# Antibody designs against a MoaD family protein

The target is the MoaD family protein of a Nitrososphaerales archaeon: MIKTQVRLLGDLREAMGKEKLEIELSSNLSLKELIEDKLLRYEKLEEHLIDPATKKIRTDIIILVNERSIESSIESEIVKDGDIITLAPVVAGG

The starting antibody Fv, numbered sequentially along each chain: VH: EVQLVESGGGLVQPGGSLRLSCAASGFTFSKSAMSWVRQAPGKGLEWVSVIYSDGSTYYADSVKGRFTISRHNSKNTLYLQMNSLRAEDTAVYYCARMNFGFDVWGQGTTVTVSS VL: DIVMTQSPSFLSASVGDRVTITCRASQGVEAVYLAWYQQKPGKAPKLLIYAASILQSGVPSRFSGSGSGTEFTLTISSLQPEDFATYYCQQYDESYSITFGQGTKLEIK

All structures and binding effects described here were computed, not observed in experiments.

## Contacts with the target's C-terminal segment

Design 1 combined VH Phe100Leu + VL Ile54Val + VL Glu94Tyr. VH Phe100 had packed on target Ile62 and Val90, VL Ile54 had met Ser69, and VL Glu94 had grazed Ala92. These replacements severely compromised predicted affinity, so the starting antibody remained the reference, the best design so far. No reliable pose emerged. Losing the ring may have mattered, but no replacement was tested alone.

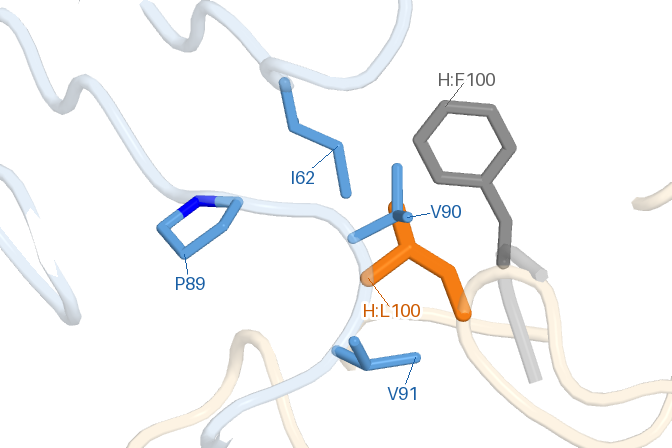
VH Phe100Leu overlaid on the earlier pose near Ile62 and Val90, with the old side chain gray, the new one orange and target residues blue. Each close-up shows one of several predicted models, with close polar atoms joined by dashes; a bond that most other predictions lack is treated as absent in the text.

Design 2 carried VL Tyr33Gln + VL Ile54Tyr + VL Tyr92Met. VL Tyr33 had hydrogen-bonded to the target's Pro89 backbone and packed on Ala92, VL Ile54 had met Ser69, and VL Tyr92 had brushed Val90 and Ala92. Relative to the reference, this was a far poorer predicted binder. Its placement was uncertain, perhaps because flexible side chains could not stand in for the rings.

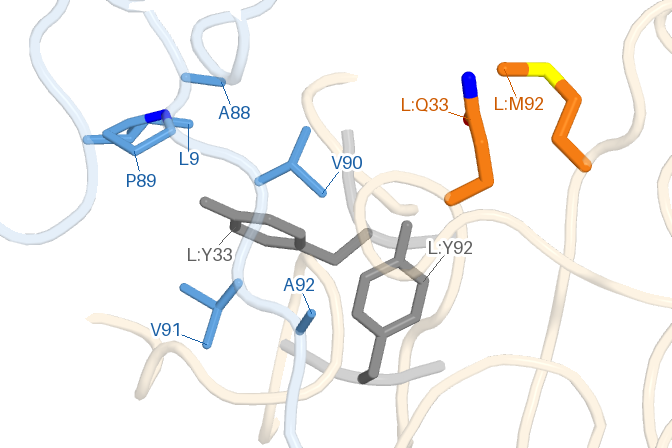
VL Tyr33Gln + VL Tyr92Met near target Pro89, Val90 and Ala92.

Design 3 tried VL Glu30Asn + VL Tyr33Asn + VL Ser95Gly. VL Glu30 had formed a salt bridge with target Arg7 and touched Leu9, VL Tyr33 had bonded to Pro89, and VL Ser95 had skimmed Ala92 and Gly93. The antibody ended up a much weaker predicted binder, without a dependable pose. Removing both a charge and a ring plausibly loosened CDR-L1.

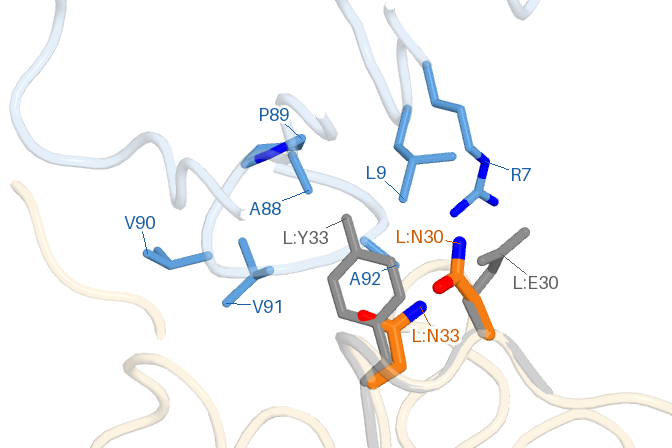
VL Tyr33Asn + VL Glu30Asn overlaid on the earlier pose near target Arg7 and Pro89.

Design 4 made one replacement, VH Met98Gly, where methionine had packed on target Val91. Predicted binding dropped, and the pose became uncertain. Glycine offers no side chain for packing and may also have made CDR-H3 too flexible.

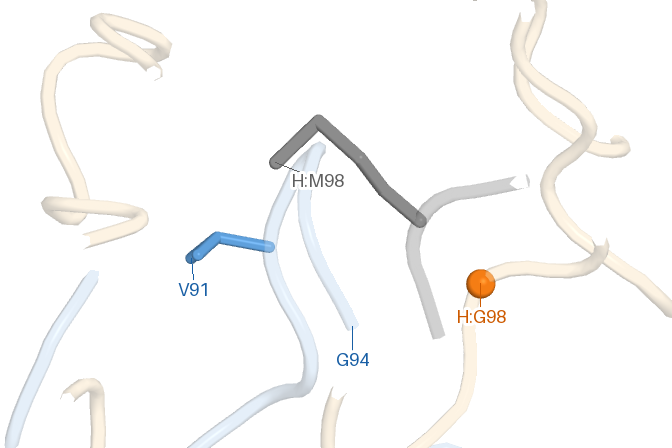
VH Met98Gly near target Val91 and Gly94.

Design 5 joined VH Tyr52His + VL Tyr33Arg + VL Tyr92His. These tyrosines had respectively packed on target Val91, bonded to Pro89, and grazed Val90 and Ala92. The replacements sharply compromised computed affinity and left no trustworthy pose. More polar side chains probably suited this nonpolar stretch poorly.

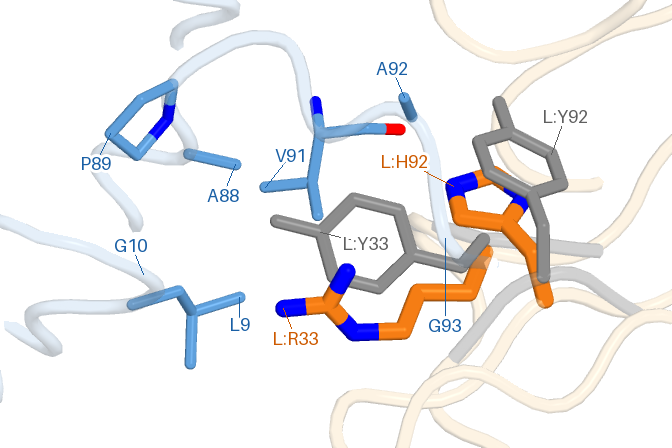
VL Tyr33Arg + VL Tyr92His near target Pro89, Val91 and Ala92.

## The Ile62 and Leu64 surface and its surroundings

Design 6 paired VH Tyr52Ala + VL Ala31Phe. VH Tyr52 had rested on target Val91, while VL Ala31 had made no lasting contact. The pair made the antibody a better predicted binder and the new reference. VH Ala52 lost the contact, but VL Phe31 reached Leu64 and Glu67, which suggests that the added ring outweighed the lost one.

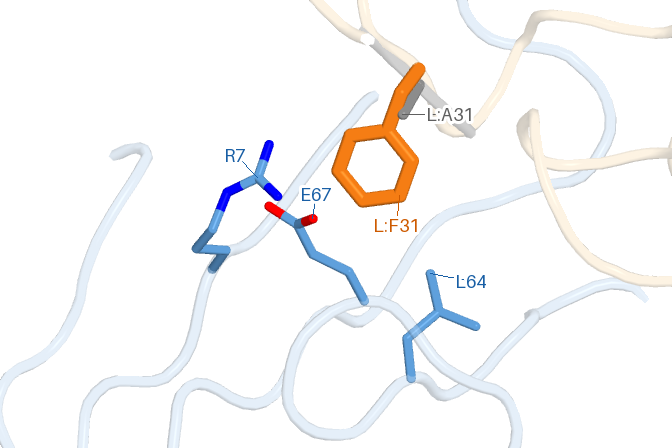
VL Ala31Phe near target Arg7, Leu64 and Glu67.

Design 7 introduced VL Phe31Leu + VL Ala51Ser + VL Tyr92Phe. VL Phe31 had covered target Leu64 and Glu67, VL Ala51 had grazed Ile62, and VL Tyr92 had brushed Val90 and Ala92. The result was a weaker predicted binder. VL Leu31 kept Glu67 but missed Leu64, while the other two contacts stayed faint. Leucine's shorter reach may explain the decline, despite a new salt bridge from VL Glu94 to Arg13.

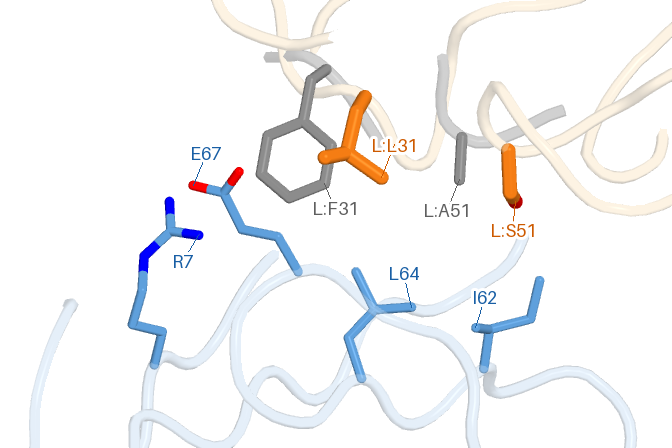
VL Phe31Leu + VL Ala51Ser near target Ile62, Leu64 and Glu67.

Design 8 tested VH Lys31Arg + VH Phe100Met + VL Val32Asn. VH Lys31 had paired with target Asp51, VH Phe100 had spanned Asp60 to Ile62 plus Pro89 and Val90, and VL Val32 had touched Leu9. Modelled binding fell steeply, with no credible pose. Losing the broad ring or placing an amide beside Leu9 could each have contributed.

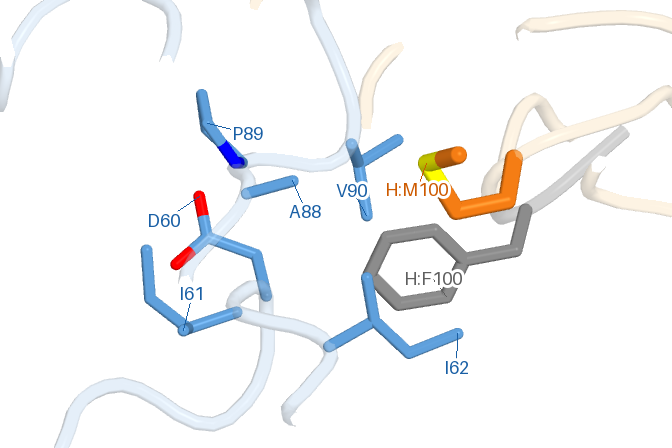
VH Phe100Met overlaid on the earlier pose near target Ile61, Ile62 and Val90.

Design 9 combined VH Ser53Asp + VH Asn99Phe + VL Phe31Pro. VH Ser53 had lacked stable contacts, VH Asn99 had skimmed target Val90, and VL Phe31 had packed on Leu64 and Glu67. The replacements badly compromised predicted affinity, and the pose was unresolved. Proline may have distorted CDR-L1 besides removing its phenyl ring.

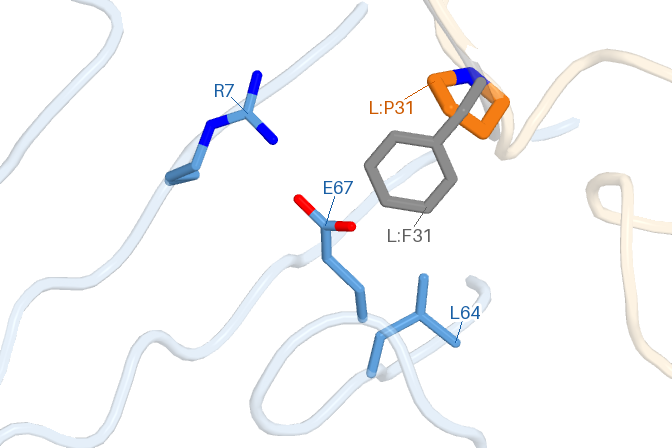
VL Phe31Pro near target Leu64 and Glu67.

Design 10 carried VH Ala33Met + VL Tyr50Trp + VL Tyr92Leu. VH Ala33 had grazed target Val91, the framework residue VL Tyr50 had packed on Ile62, and VL Tyr92 had brushed Val90 and Ala92. This was a poorer predicted binder than the reference. VL Trp50 kept Ile62, VH Met33 only skimmed Val90, and VL Leu92 lost contact. Despite gains elsewhere, VH Met98 left Val91 and VH Phe100 left Ile61, suggesting disturbed CDR-H3 packing.

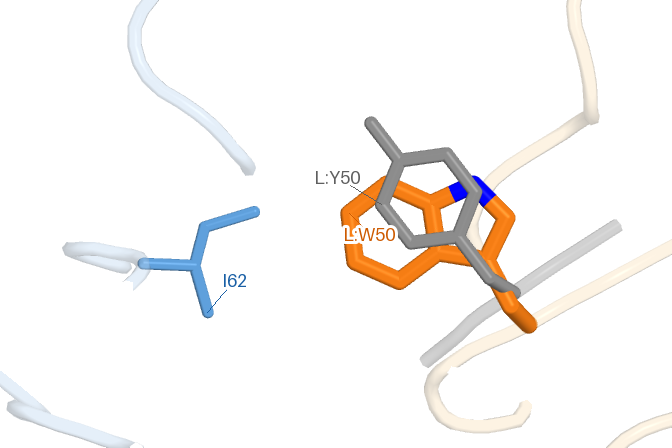
VL Tyr50Trp beside target Ile62.

## The CDR-H3 and CDR-L3 contacts

Design 11 paired VH Asn99Trp + VL Tyr96Thr. The asparagine had lightly touched target Val90, and the tyrosine had made no stable contact. The antibody was predicted to bind about like the reference, which was kept. VH Trp99 reached Thr59 and Asp60, and VL Thr96 remained unengaged. VL Val32 gained Ile62 and Ala88 while VL Tyr50 lost Ile62, so gains and losses may have cancelled.

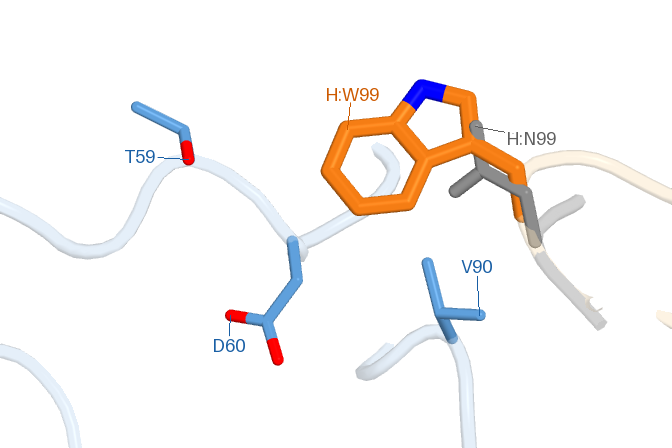
VH Asn99Trp near target Thr59, Asp60 and Val90.

Design 12 made only VH Met98Leu, at the residue packed on target Val91. Predicted binding rose, and this became the reference. Leucine itself merely grazed Val90, but VH Ala52 met Val91, VL Tyr92 bonded to the Val90 backbone, and VL Glu94 paired with Arg13. The benefit seemed indirect: leucine may have supplied the bulk glycine lacked while seating the loops better than methionine.

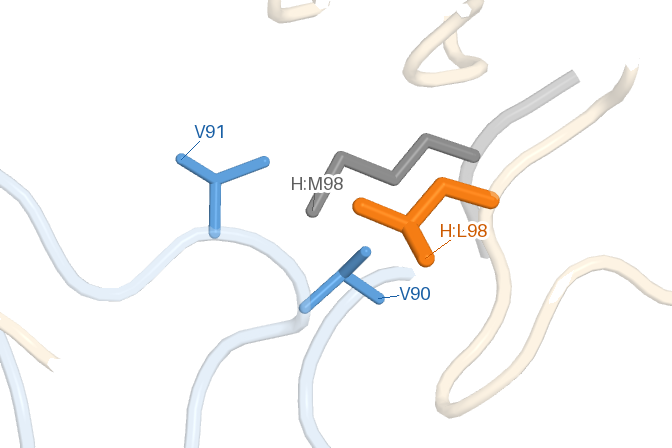
VH Met98Leu near target Val90 and Val91.

Design 13 joined VH Ala52Tyr + VH Asn99Trp + VL Ser95Tyr. VH Ala52 had touched target Val91, VH Asn99 had grazed Val90, and VL Ser95 had lacked a lasting contact. The replacements boosted predicted affinity and were carried forward. The restored VH Tyr52 packed on Val91 and Gly94, VH Trp99 on Asp60 and Val90, and VL Tyr95 on Ala92 and Gly93. Together the rings probably enclosed the target's tail better, although the new polar contacts of design 12 disappeared.

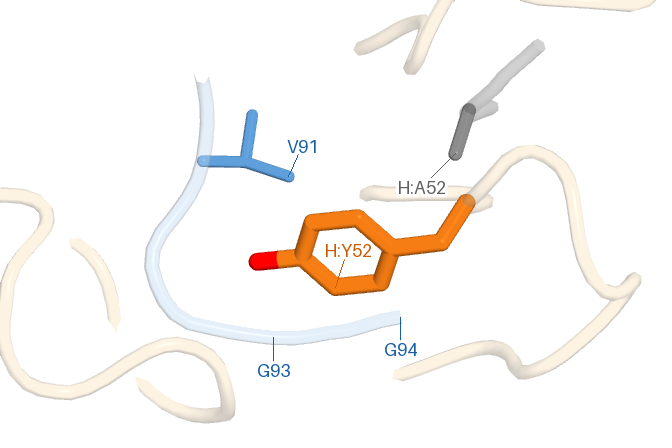
VH Ala52Tyr near target Val91, Gly93 and Gly94.

Design 14 tried VH Asp54Glu + VL Val32Leu + VL Tyr33Phe. VH Asp54 had touched target Gly94, VL Val32 had met Leu9 and Ala88, and VL Tyr33 had bonded to Pro89 while packing on Val91 and Ala92. Though conservative, these made a far poorer predicted binder with no reliable pose. The tyrosine hydroxyl may have been needed, or leucine may have crowded its site.

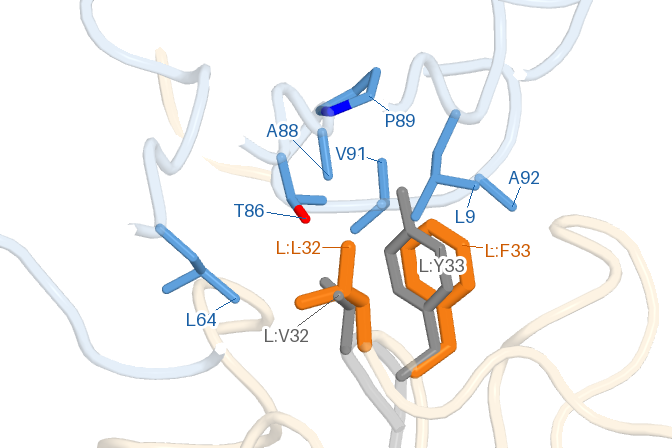
VL Tyr33Phe + VL Val32Leu near target Leu9, Ala88 and Pro89.

Design 15 introduced VL Tyr92Phe + VL Tyr96Thr + VL Ser97Pro. Of the old residues, only VL Tyr92 had touched the target, faintly, at Val90 and Ala92. The antibody ended up a stronger predicted binder and became the reference. VL Thr96 formed a backbone-to-backbone hydrogen bond with Gly93, VL Pro97 skimmed Gly93 and Gly94, and VL Phe92 grazed Ala92. The first two replacements had appeared earlier in designs that brought no gain, so proline may have shaped the loop, though it was never isolated.

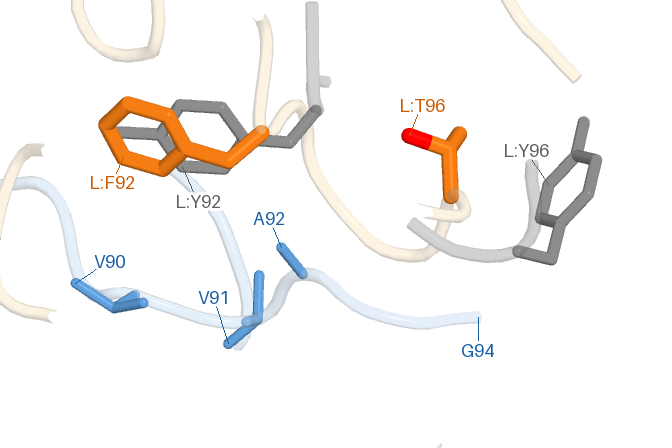
VL Tyr96Thr + VL Tyr92Phe near target Val90, Ala92 and Gly94.

## The edges of the site

Design 16 tested VH Asp54Gly + VH Phe100His + VL Glu30Asp. VH Asp54 no longer had a stable contact, VH Phe100 had packed on target Ile61, Ile62 and Ala88 to Val90, and VL Glu30 had engaged Arg7 and Leu9. Computed binding rose, giving a new reference. VH His100 kept Ile62 and hydrogen-bonded to Ser69 and Glu71, while VH Trp99 packed on Asp60, Ile61 and Val90. VL Asp30 preserved the salt bridge, and VH Gly54 made no contact. Unlike leucine or methionine, histidine retained a flat ring, and its nitrogens plausibly suited this polar edge.

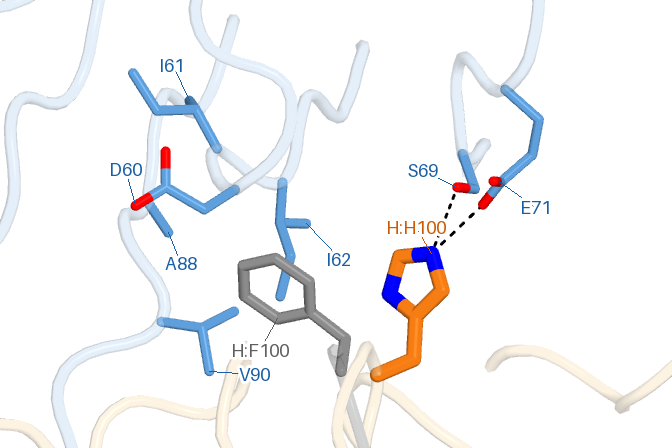
VH Phe100His near target Ile62, Ser69 and Glu71.

Design 17 combined VL Val32Phe + VL Tyr33His + VL Glu94Leu. VL Val32 had nestled against target Ile62, Leu64, Thr86 and Ala88, and VL Tyr33 had bonded to Pro89. VL Glu94 had paired with Arg13 and bonded to the Gly10 backbone, though near the like-charged Glu14. The replacements greatly compromised predicted affinity, leaving the pose uncertain. Crowding and lost polar bonds were both plausible causes.

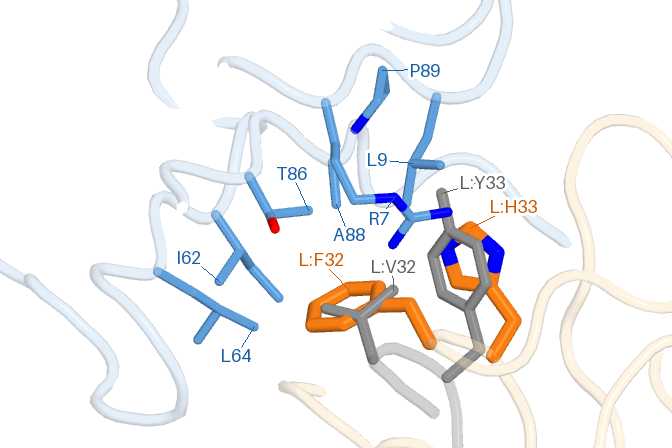
VL Val32Phe + VL Tyr33His near target Leu64, Ala88 and Pro89.

Design 18 carried VH Val50Leu + VL Ile54Phe + VL Tyr95Phe. VH Val50 had grazed target Ala92 and Gly93, and VL Ile54 had packed on Glu67 and Arg68. VL Tyr95 had hydrogen-bonded to Glu14 and the backbones of Asp11 and Val91. Relative to the reference, this was a far poorer predicted binder. VH Leu50 still only grazed the tail, and VL Phe54 added Leu64 and Ser69. VL Phe95 kept the Val91 bond but lost those to Asp11 and Glu14, pointing to the missing hydroxyl as a likely cause.

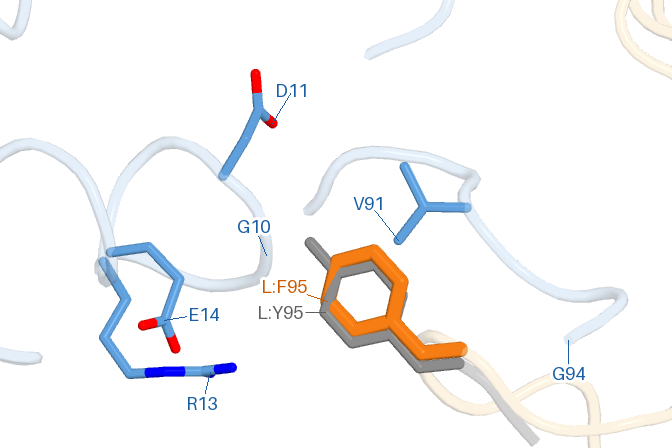
VL Tyr95Phe near target Asp11, Glu14 and Val91.

## What the predictions favor

Design 16 was the best overall, with a confidently modelled interface and far better predicted binding than the start. It carried VH Asp54Gly + Met98Leu + Asn99Trp + Phe100His and VL Glu30Asp + Ala31Phe + Tyr92Phe + Ser95Tyr + Tyr96Thr + Ser97Pro.

Its sequence was: VH: EVQLVESGGGLVQPGGSLRLSCAASGFTFSKSAMSWVRQAPGKGLEWVSVIYSGGSTYYADSVKGRFTISRHNSKNTLYLQMNSLRAEDTAVYYCARLWHGFDVWGQGTTVTVSS VL: DIVMTQSPSFLSASVGDRVTITCRASQGVDFVYLAWYQQKPGKAPKLLIYAASILQSGVPSRFSGSGSGTEFTLTISSLQPEDFATYYCQQFDEYTPITFGQGTKLEIK

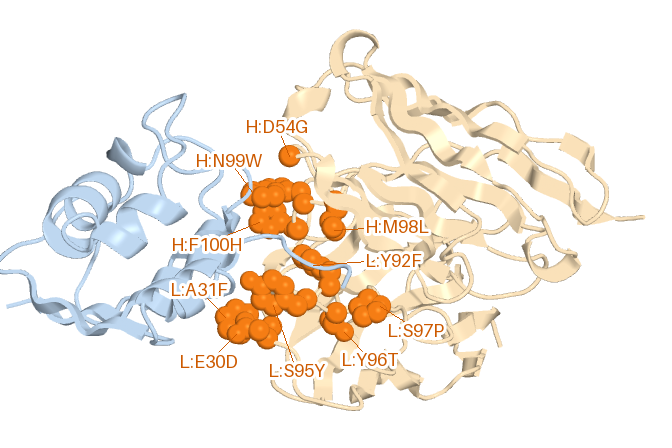
The final complex, with the target pale blue, the binder pale orange and side chains differing from the start as orange spheres.

The predictions favored gripping the target's tail, Pro89 to Gly94, through packing and hydrogen bonds to its backbone. Tyrosines at VH 52, VL 33 and VL 95 did both, supported by the VL Thr96 backbone and by leucine at VH 98. Around target Ile62, the models favored a small hydrophobic residue at VL 32, tryptophan at VH 99 and a ring at VH 100, where histidine could also reach Ser69 and Glu71. Phenylalanine suited VL 31, finally resting on Arg7. Acidic residues at VL 30 and VL 94 matched target Arg7 and Arg13.

The predictions argued against glycine at VH 98, replacing VL Val32 or VL Tyr33, and removing the VL Tyr95 hydroxyl. Only the VH 98 replacements were tested alone, so the other preferences remain inferences from combined changes.